The chemical problem on this face of the bacterial ribonuclease VapC is that greasy and charged groups sit side by side. Leucines, isoleucines and a tryptophan share a mostly helical surface with acids and arginines, so a binder has to cover nonpolar surface while accommodating charges of both signs.

Target sequence: MNSFVLGCSVAVAWLLEDERIPEADDLLDRLDDGGEAVVPGLWRLELGNVLAGAERRNRISGPGVARCLGILVRLPIVTDPHTDERALRETLELARREYLTTYDAAYLELAMRRGLALATLDRPLARAARRAGVDVLPG

Starting design, a 75-residue minibinder: HRDRGMTRRERRRERREEYEEELEELIEKYREIAEEMIEELEENGLSEEEARRYFRKLRKVYIKILMVINYLDEL

The two are predicted to dock like this:
Amino acid sequence: MNSFVLGCSVAVAWLLEDERIPEADDLLDRLDDGGEAVVPGLWRLELGNVLAGAERRNRISGPGVARCLGILVRLPIVTDPHTDERALRETLELARREYLTTYDAAYLELAMRRGLALATLDRPLARAARRAGVDVLPG
Amino acid sequence: HRDRGMTRRERRRERREEYEEELEELIEKYREIAEEMIEELEENGLSEEEARRYFRKLRKVYIKILMVINYLDEL
Repeated sequence: MNSFVLGCSVAVAWLLEDERIPEADDLLDRLDDGGEAVVPGLWRLELGNVLAGAERRNRISGPGVARCLGILVRLPIVTDPHTDERALRETLELARREYLTTYDAAYLELAMRRGLALATLDRPLARAARRAGVDVLPG
Repeated sequence: HRDRGMTRRERRRERREEYEEELEELIEKYREIAEEMIEELEENGLSEEEARRYFRKLRKVYIKILMVINYLDEL
């Protein structure tokens, strides 16, 4: 199974032309039969915030946002049901230890708990993941 | 240094051409997978499992097509 935890930054690189990179595109190919992109409960709010901000800055049109939403509903993205349960326990502890926001730590906690690689383009998060023994994608 | 000799309009046109080529390649890939599925169905039939695998492959290519169409529409 080629499941991985999907960071918001990678999804942004898929959706926004001005952030597109080949390494992020290759991660779509990694999803095999039964493979899923797993996300913490906050992920859709985080992505929505990025898209709204991009629209306000004229990086993408209103119709462009609608097309991004249409693409997202077709991707095999599954929400982990335990983000909220972990937030003030394991996730907060991890955030404090690694000097991450709790939002970023939620991704790392999920990757550690599920034994999955973490897909992210955020350098601080990637460094923390590597320190924790989590494989980072793109590699 | 060759990239510095191009105007913004010329660079946008070049990107559009590249995405158009990518879109053509993805559409051809979609057709190839669909044809393979139809040939297998006609020759041997498909189990539900086999059909789902083909449809997952087609869906992934379709998603990439939608992404490239969106890039083109936003240039």

Every structure here is a computed model, and every verdict on binding is a prediction drawn from that model rather than a measurement. The binder lays its second helix along the site, while its first helix reaches target E17 and R20. Each mutant is built from, and compared with, the best design so far, called the baseline.

Applied to the baseline, Y to L at position 71 is predicted to strongly disfavor binding. Binder Y71, on the second helix, packs against target E17 and R20 and hydrogen-bonds to the backbone of target W14. Leucine keeps the packing but has no polar group for that bond, which is the likely cost. The edit is dropped.

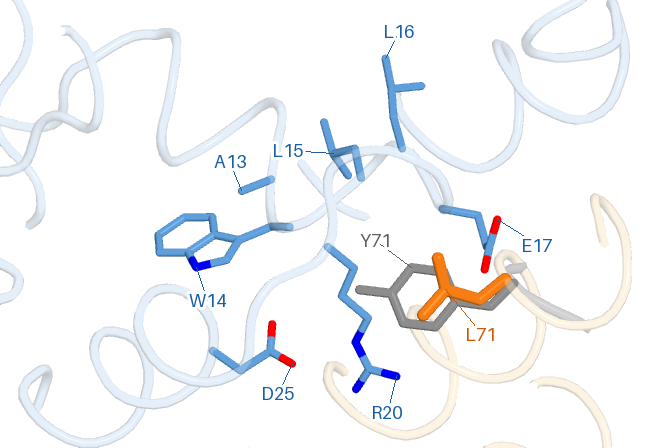
Y to L at position 71 near target W14, E17 and R20, with the old side chain in gray, the new in orange and target residues in blue. The close-ups each come from a single predicted structure, whose polar contacts are dashed; the text goes by what most predictions agree on, which may be fewer bonds.

Put simply, E to F at position 22, R to Q at position 56 and I to L at position 63 together make the modelled binder stick less tightly. Binder positions 22 and 56 give up salt bridges to target R20 and D33, though Q56 finds the backbone of target D32. Binder L63 still lies against target R74 but no longer against target L75. The blame cannot be divided, and none of the edits is kept.

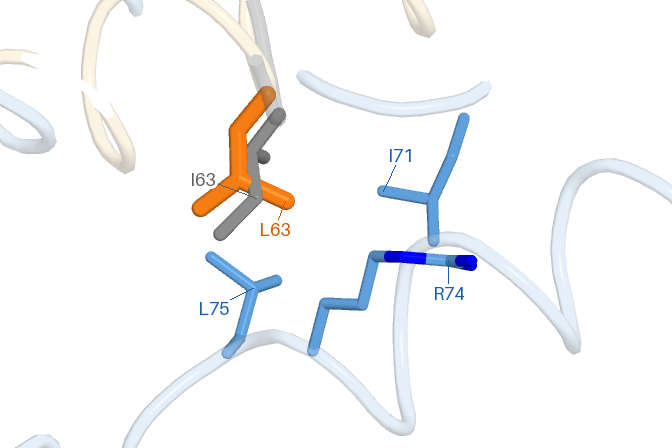
I to L at position 63, with target I71, R74 and L75.

Think of R to M at position 56 as a neutral edit for predicted binding. Binder R56 packs and pairs with target D33, whereas methionine only grazes target D32 and G34. The salt bridge seems dispensable, perhaps because it is exposed to water, or because a new hydrogen bond from binder R59 to the target R74 backbone compensates. The baseline keeps R56.

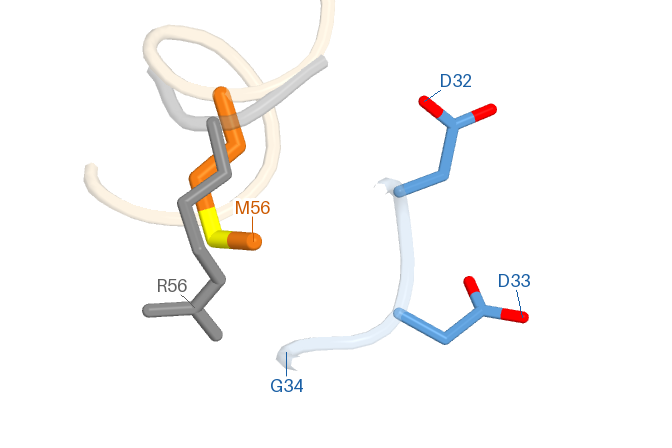
R to M at position 56, with target D32, D33 and G34.

Applied together, R to P at position 15, K to Y at position 64 and L to R at position 66 are predicted to disfavor binding heavily. The mutant cannot be placed reliably on the target, so only the old contacts offer clues. The edits remove the side chains that pair with target E17 and D29, put proline in the first helix, and bring a positive charge to where binder L66 rests on target I71 and R74. Any of these could hurt, and all are discarded.

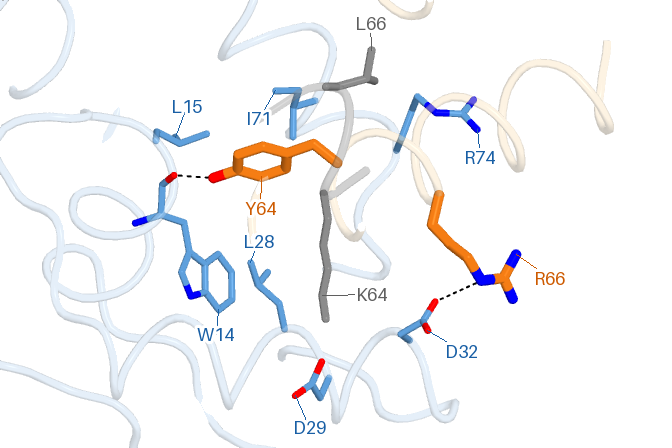
K to Y at position 64 and L to R at position 66, with target L28, D29, I71 and R74.

In short, Y to H at position 19, Y to K at position 62 and M to Q at position 67 leave a binder expected to stick far less tightly. Binder H19 keeps the tyrosine's contacts with target E17, but binder K62 sets a positive charge beside target R74, where a ring had packed. Binder Q67 trades methionine's packing on target W14, L28 and I71 for hydrogen bonds to the W14 backbone and D25. Repulsion and lost nonpolar contact are both plausible causes, and the baseline stands.

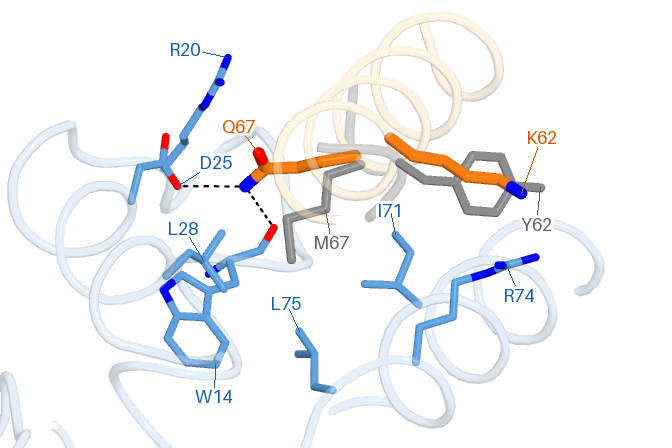
M to Q at position 67 and Y to K at position 62, with target W14, D25, L28, I71 and R74.

Think of E to L at position 22, R to K at position 53 and L to F at position 66 as a predicted downgrade. The salt bridge from binder position 22 to target R20 disappears, and binder K53 does not hold the arginine's contact with target D33. Binder F66 touches target I71 but, unlike leucine, misses target R74. These losses may add up, and the set is left behind.

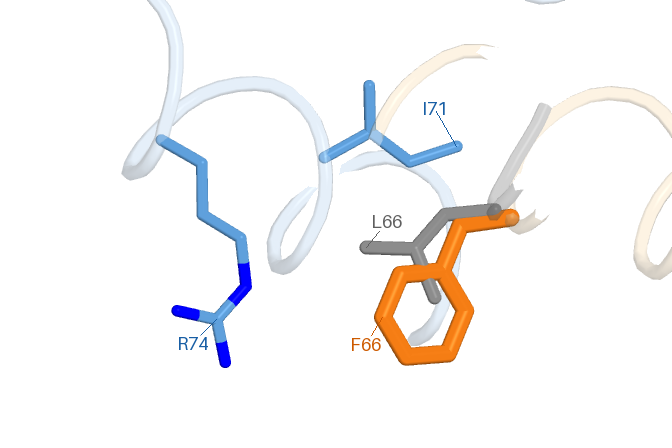
L to F at position 66, with target I71 and R74.

On its own, Y to K at position 19 is computed to disfavor binding. Binder Y19, on the first helix, packs on target E17 and hydrogen-bonds to it. Lysine makes a salt bridge with that glutamate but also comes close to the positive target R20. Repulsion, or the loss of the ring, probably outweighs the new pairing, so tyrosine stays.

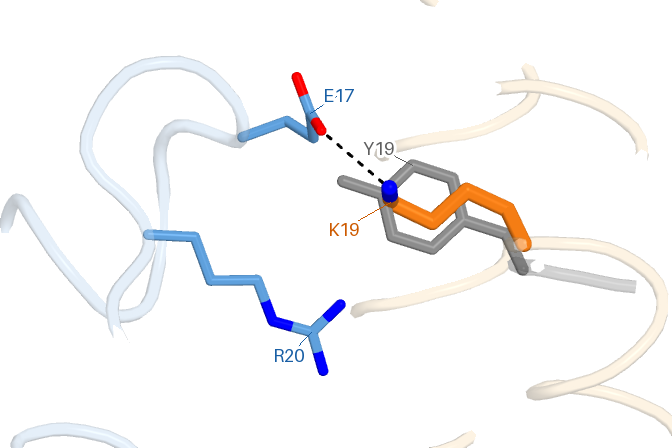
Y to K at position 19, with target E17 and R20.

Put simply, K to W at position 60, I to E at position 63 and N to F at position 70 make the modelled binder stick much less tightly. No trustworthy placement emerges. In the baseline, binder K60 only brushes target D32, binder I63 packs on target R74 and L75, and binder N70 hydrogen-bonds to target R67. Crowding by the rings or burial of the acid could be responsible, and nothing carries forward.

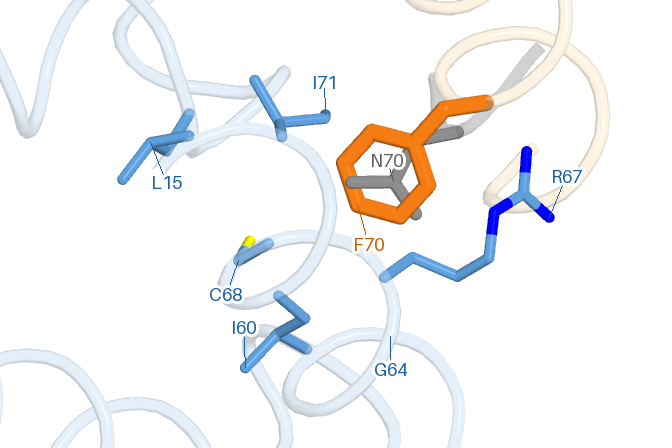
N to F at position 70, with target L15, G64, R67, C68 and I71.

Count R to E at position 15, E to L at position 22 and K to A at position 60 as a downgrade to predicted binding. Binder E15 faces target E17 with a like charge where there was a salt bridge, and binder L22 cannot pair with target R20. Binder A60 does settle against target D32. Poorer charge matching on the first helix is a reasonable but unproven explanation, and the baseline is unchanged.

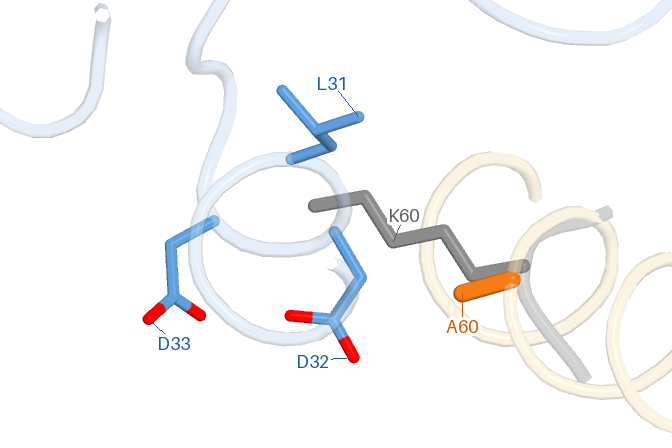
K to A at position 60, with target L31, D32 and D33.

Applied to the baseline, K to P at position 64 is predicted to disfavor binding severely. Binder K64 suits a mixed surface, laying its hydrocarbon stem on target L28 and pairing its tip with target D29. Proline does neither, and binder N70 and E74 lose contacts farther along, which suggests that it also distorts the helix. Lysine is retained.

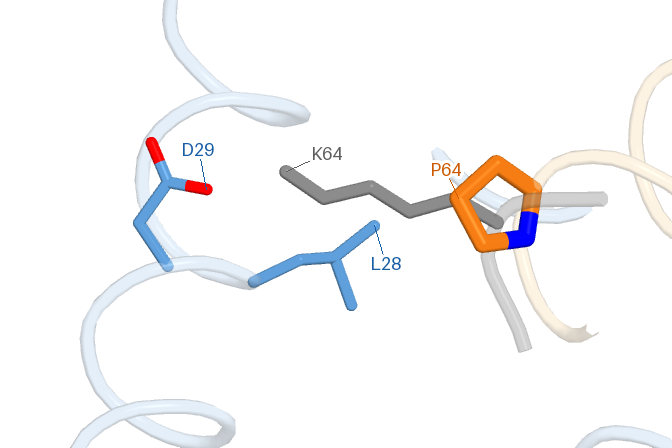
K to P at position 64, with target L28 and D29.

In plain terms, Y to Q at position 19 is expected to make this binder stick less tightly. Glutamine hydrogen-bonds to target R20 but gives up both the packing and the hydrogen bond with target E17. Since lysine also falls short here, the position may prefer a broad ring with a polar tip to a flexible chain. Binder Y19 stays.

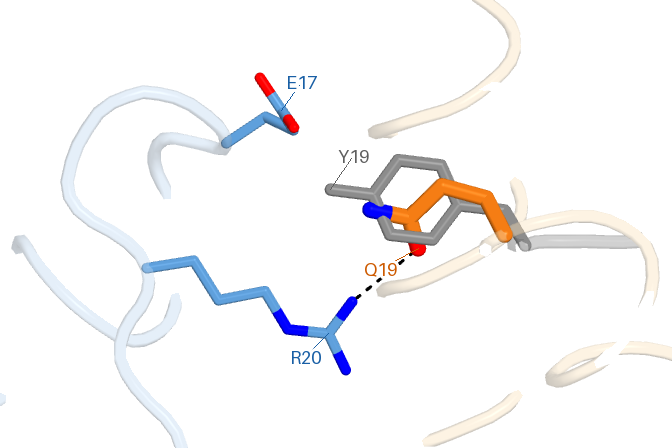
Y to Q at position 19, with target E17 and R20.

Think of E to V at position 22, K to S at position 64 and L to V at position 66 as a large predicted downgrade. The model gives no dependable arrangement for this complex. Shorter side chains would struggle to reach target R20, L28, D29, I71 and R74 as the originals do, and valine and serine are weaker helix formers. No single cause can be picked out, and the mutant is set aside.

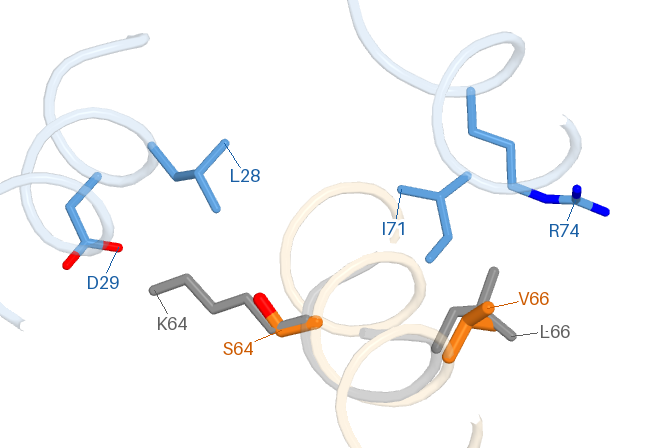
L to V at position 66 and K to S at position 64, laid onto the earlier design's pose, with target L28, D29, I71 and R74.

Applied alone, Y to D at position 71 is predicted to strongly disfavor binding. Aspartate forms a salt bridge with target R20 and still touches target E17, but the hydrogen bond to the target W14 backbone is gone. Leucine loses the same bond, pointing to a need for a long side chain that can donate to the backbone. The edit is not kept.

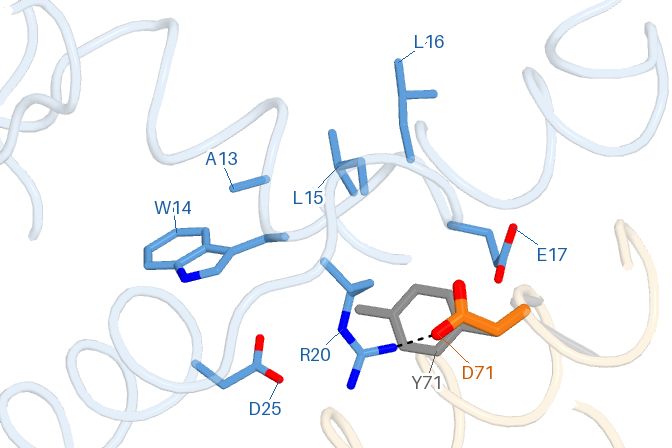
Y to D at position 71, with target W14, E17 and R20.

Put simply, E to H at position 74 makes the modelled binder stick less tightly. Binder E74, at the end of the second helix, packs on target I60, hydrogen-bonds to target S61 and the G64 backbone, and pairs with target R67. Histidine shifts to target N58, R59 and I60, packing on them and bonding to their backbone. That new spot apparently does not repay what is lost, and the baseline holds.

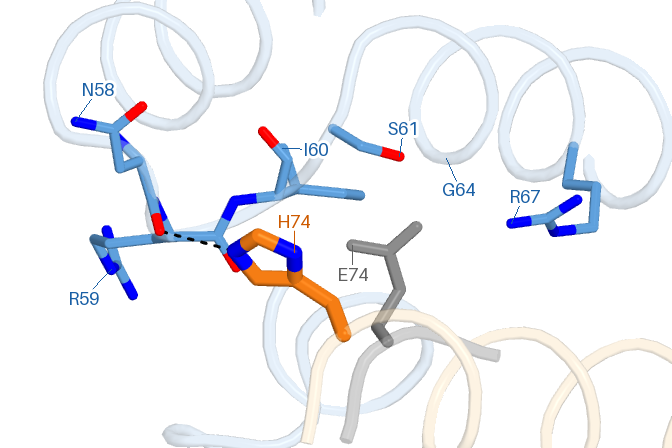
E to H at position 74, with target N58, R59, I60, S61, G64 and R67.

Think of Y to H at position 19, I to Y at position 63 and L to M at position 75 as a downgrade to computed binding. Binder H19 adds a hydrogen bond to target R20, binder Y63 adds target D32 and the R74 backbone to its contacts, and binder M75 packs on target E17. Although binder L66 slips off target R74, the contacts mostly grow and do not explain the result. These edits are dropped.

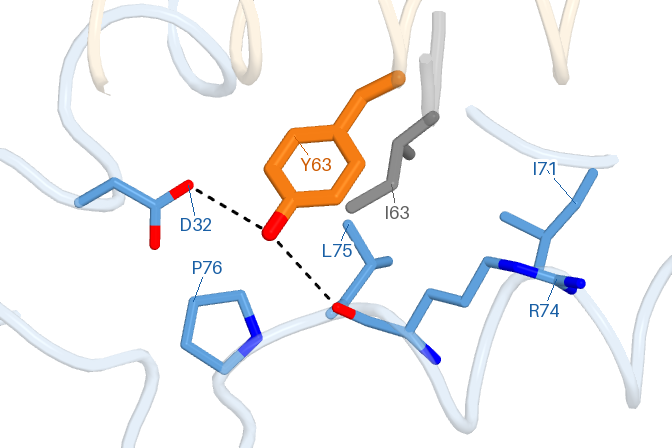
I to Y at position 63, with target D32, R74 and L75.

Applied to the baseline, E to Q at position 74 is predicted to favor binding. Glutamine leaves target S61, G64 and R67, hydrogen-bonds to the backbone of target L15 and E17, and packs on target L16, E17 and I60. Binder Y71 also gains packing on target W14. Histidine removes the negative charge too, so the benefit more likely comes from how a flexible amide, both donor and acceptor, fits this loop. This mutant becomes the baseline.

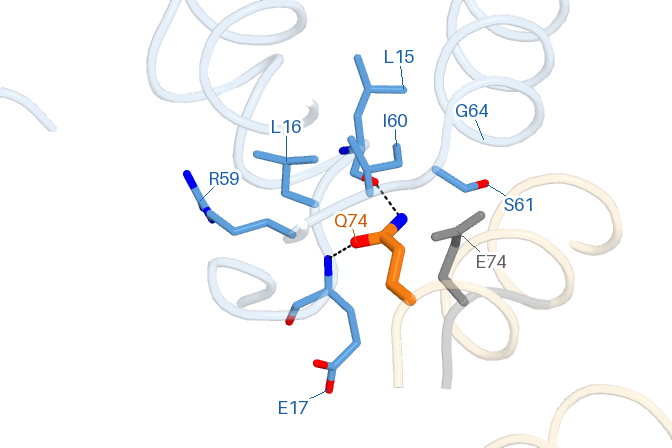
E to Q at position 74, with target L15, L16, E17, I60, S61 and G64.

Put simply, Y to R at position 71 is expected to leave this binder sticking about as before. Unlike leucine and aspartate, arginine preserves the hydrogen bond to the target W14 backbone, and it adds a salt bridge with target D25. Against that, it sits near the like charge of target R20 and loses packing on target W14, while binder N70 lets go of target R67. Gains and losses seem to cancel, and the baseline keeps Y71.

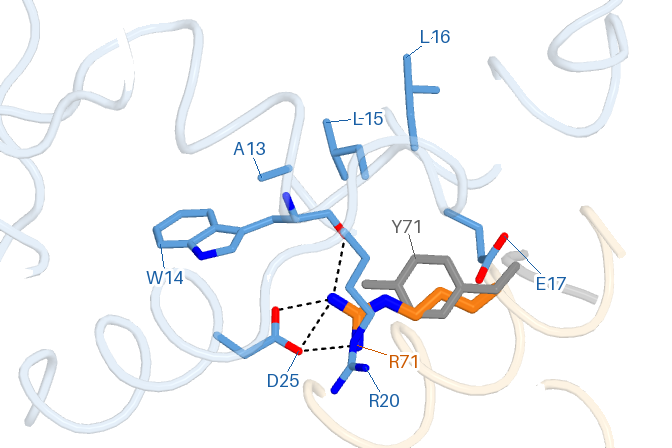
Y to R at position 71, with target W14, E17, R20 and D25.

Think of H to N at position 1, N to L at position 70 and D to E at position 73 as neutral for predicted binding. Binder position 1 stays clear of the target. Binder L70 exchanges hydrogen bonds with target G64 and R67 for packing on target L15, G64, C68 and I71, while binder E73 keeps a bond to target S61 but loses the salt bridge with target R67. Nonpolar gains may offset polar losses, and the edits are not adopted.

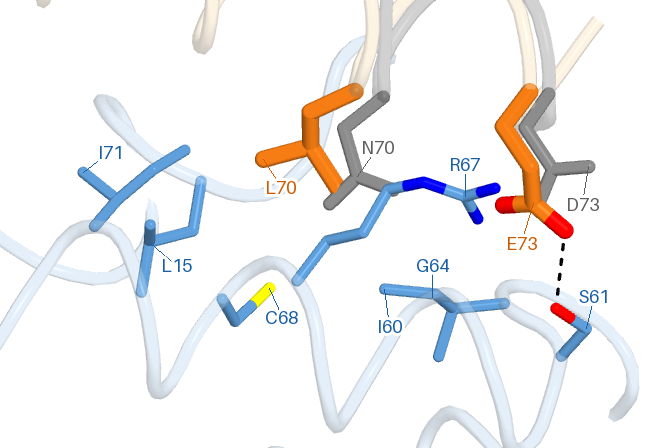
N to L at position 70 and D to E at position 73, with target L15, S61, G64, R67, C68 and I71.

Applied together, K to I at position 60, M to I at position 67 and Y to R at position 71 are predicted to favor binding. Binder I60 gives up lysine's salt bridge with target D29 and packs on target L31, D32 and P76. Binder I67 adds target W14 to methionine's contacts with target L28 and I71. Binder R71 pairs with target D25 and bonds to the target A13 backbone. Since that arginine is neutral alone, the gain probably involves the added nonpolar packing, though neither isoleucine can be credited separately. All three edits are kept.

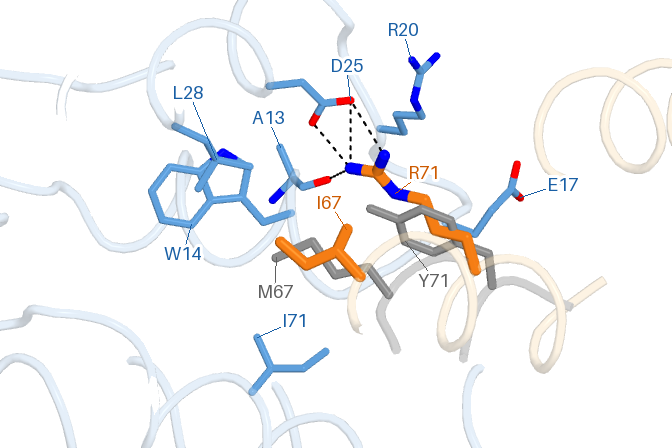
Y to R at position 71 and M to I at position 67, with target A13, W14, R20, D25, L28 and I71.

That mutant is the best design overall. It differs from the start by I60, I67, R71 and Q74, has a confidently modelled interface, and is predicted to bind far better.

Final design: HRDRGMTRRERRRERREEYEEELEELIEKYREIAEEMIEELEENGLSEEEARRYFRKLRIVYIKILIVINRLDQL

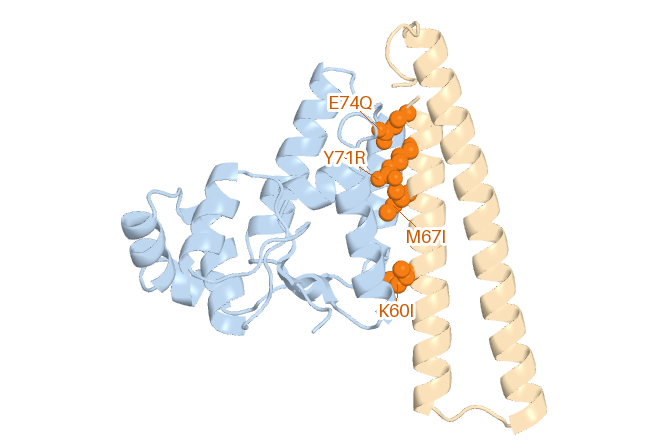
The final complex, with the target in pale blue, the binder in pale orange and side chains that differ from the start as orange spheres.

For this target, the predictions favor a helix with a nonpolar middle. Aliphatic side chains at binder positions 60, 63, 66 and 67 cover target W14, L28, L31, I71, L75 and P76, and binder Y62 rests against target R74, although support for each comes from combined edits. Binder K64 serves both target L28 and D29.

Toward the end of the helix, the predictions favor hydrogen bonds to the target backbone from A13 to E17, made by a long donor, Y or R, at binder position 71 and by Q at position 74. On the first helix they favor Y at position 19, with binder R15 retained opposite target E17. Binder position 56 tolerates losing its charge, and position 70 appears to accept N or L.

The models argue against proline at binder position 64, L or D at 71, K or Q at 19, H at 74 and, less certainly, polar side chains in the nonpolar middle or positive charges beside target R74. A new salt bridge seems a poor reason by itself to give up packing or a bond to the target backbone.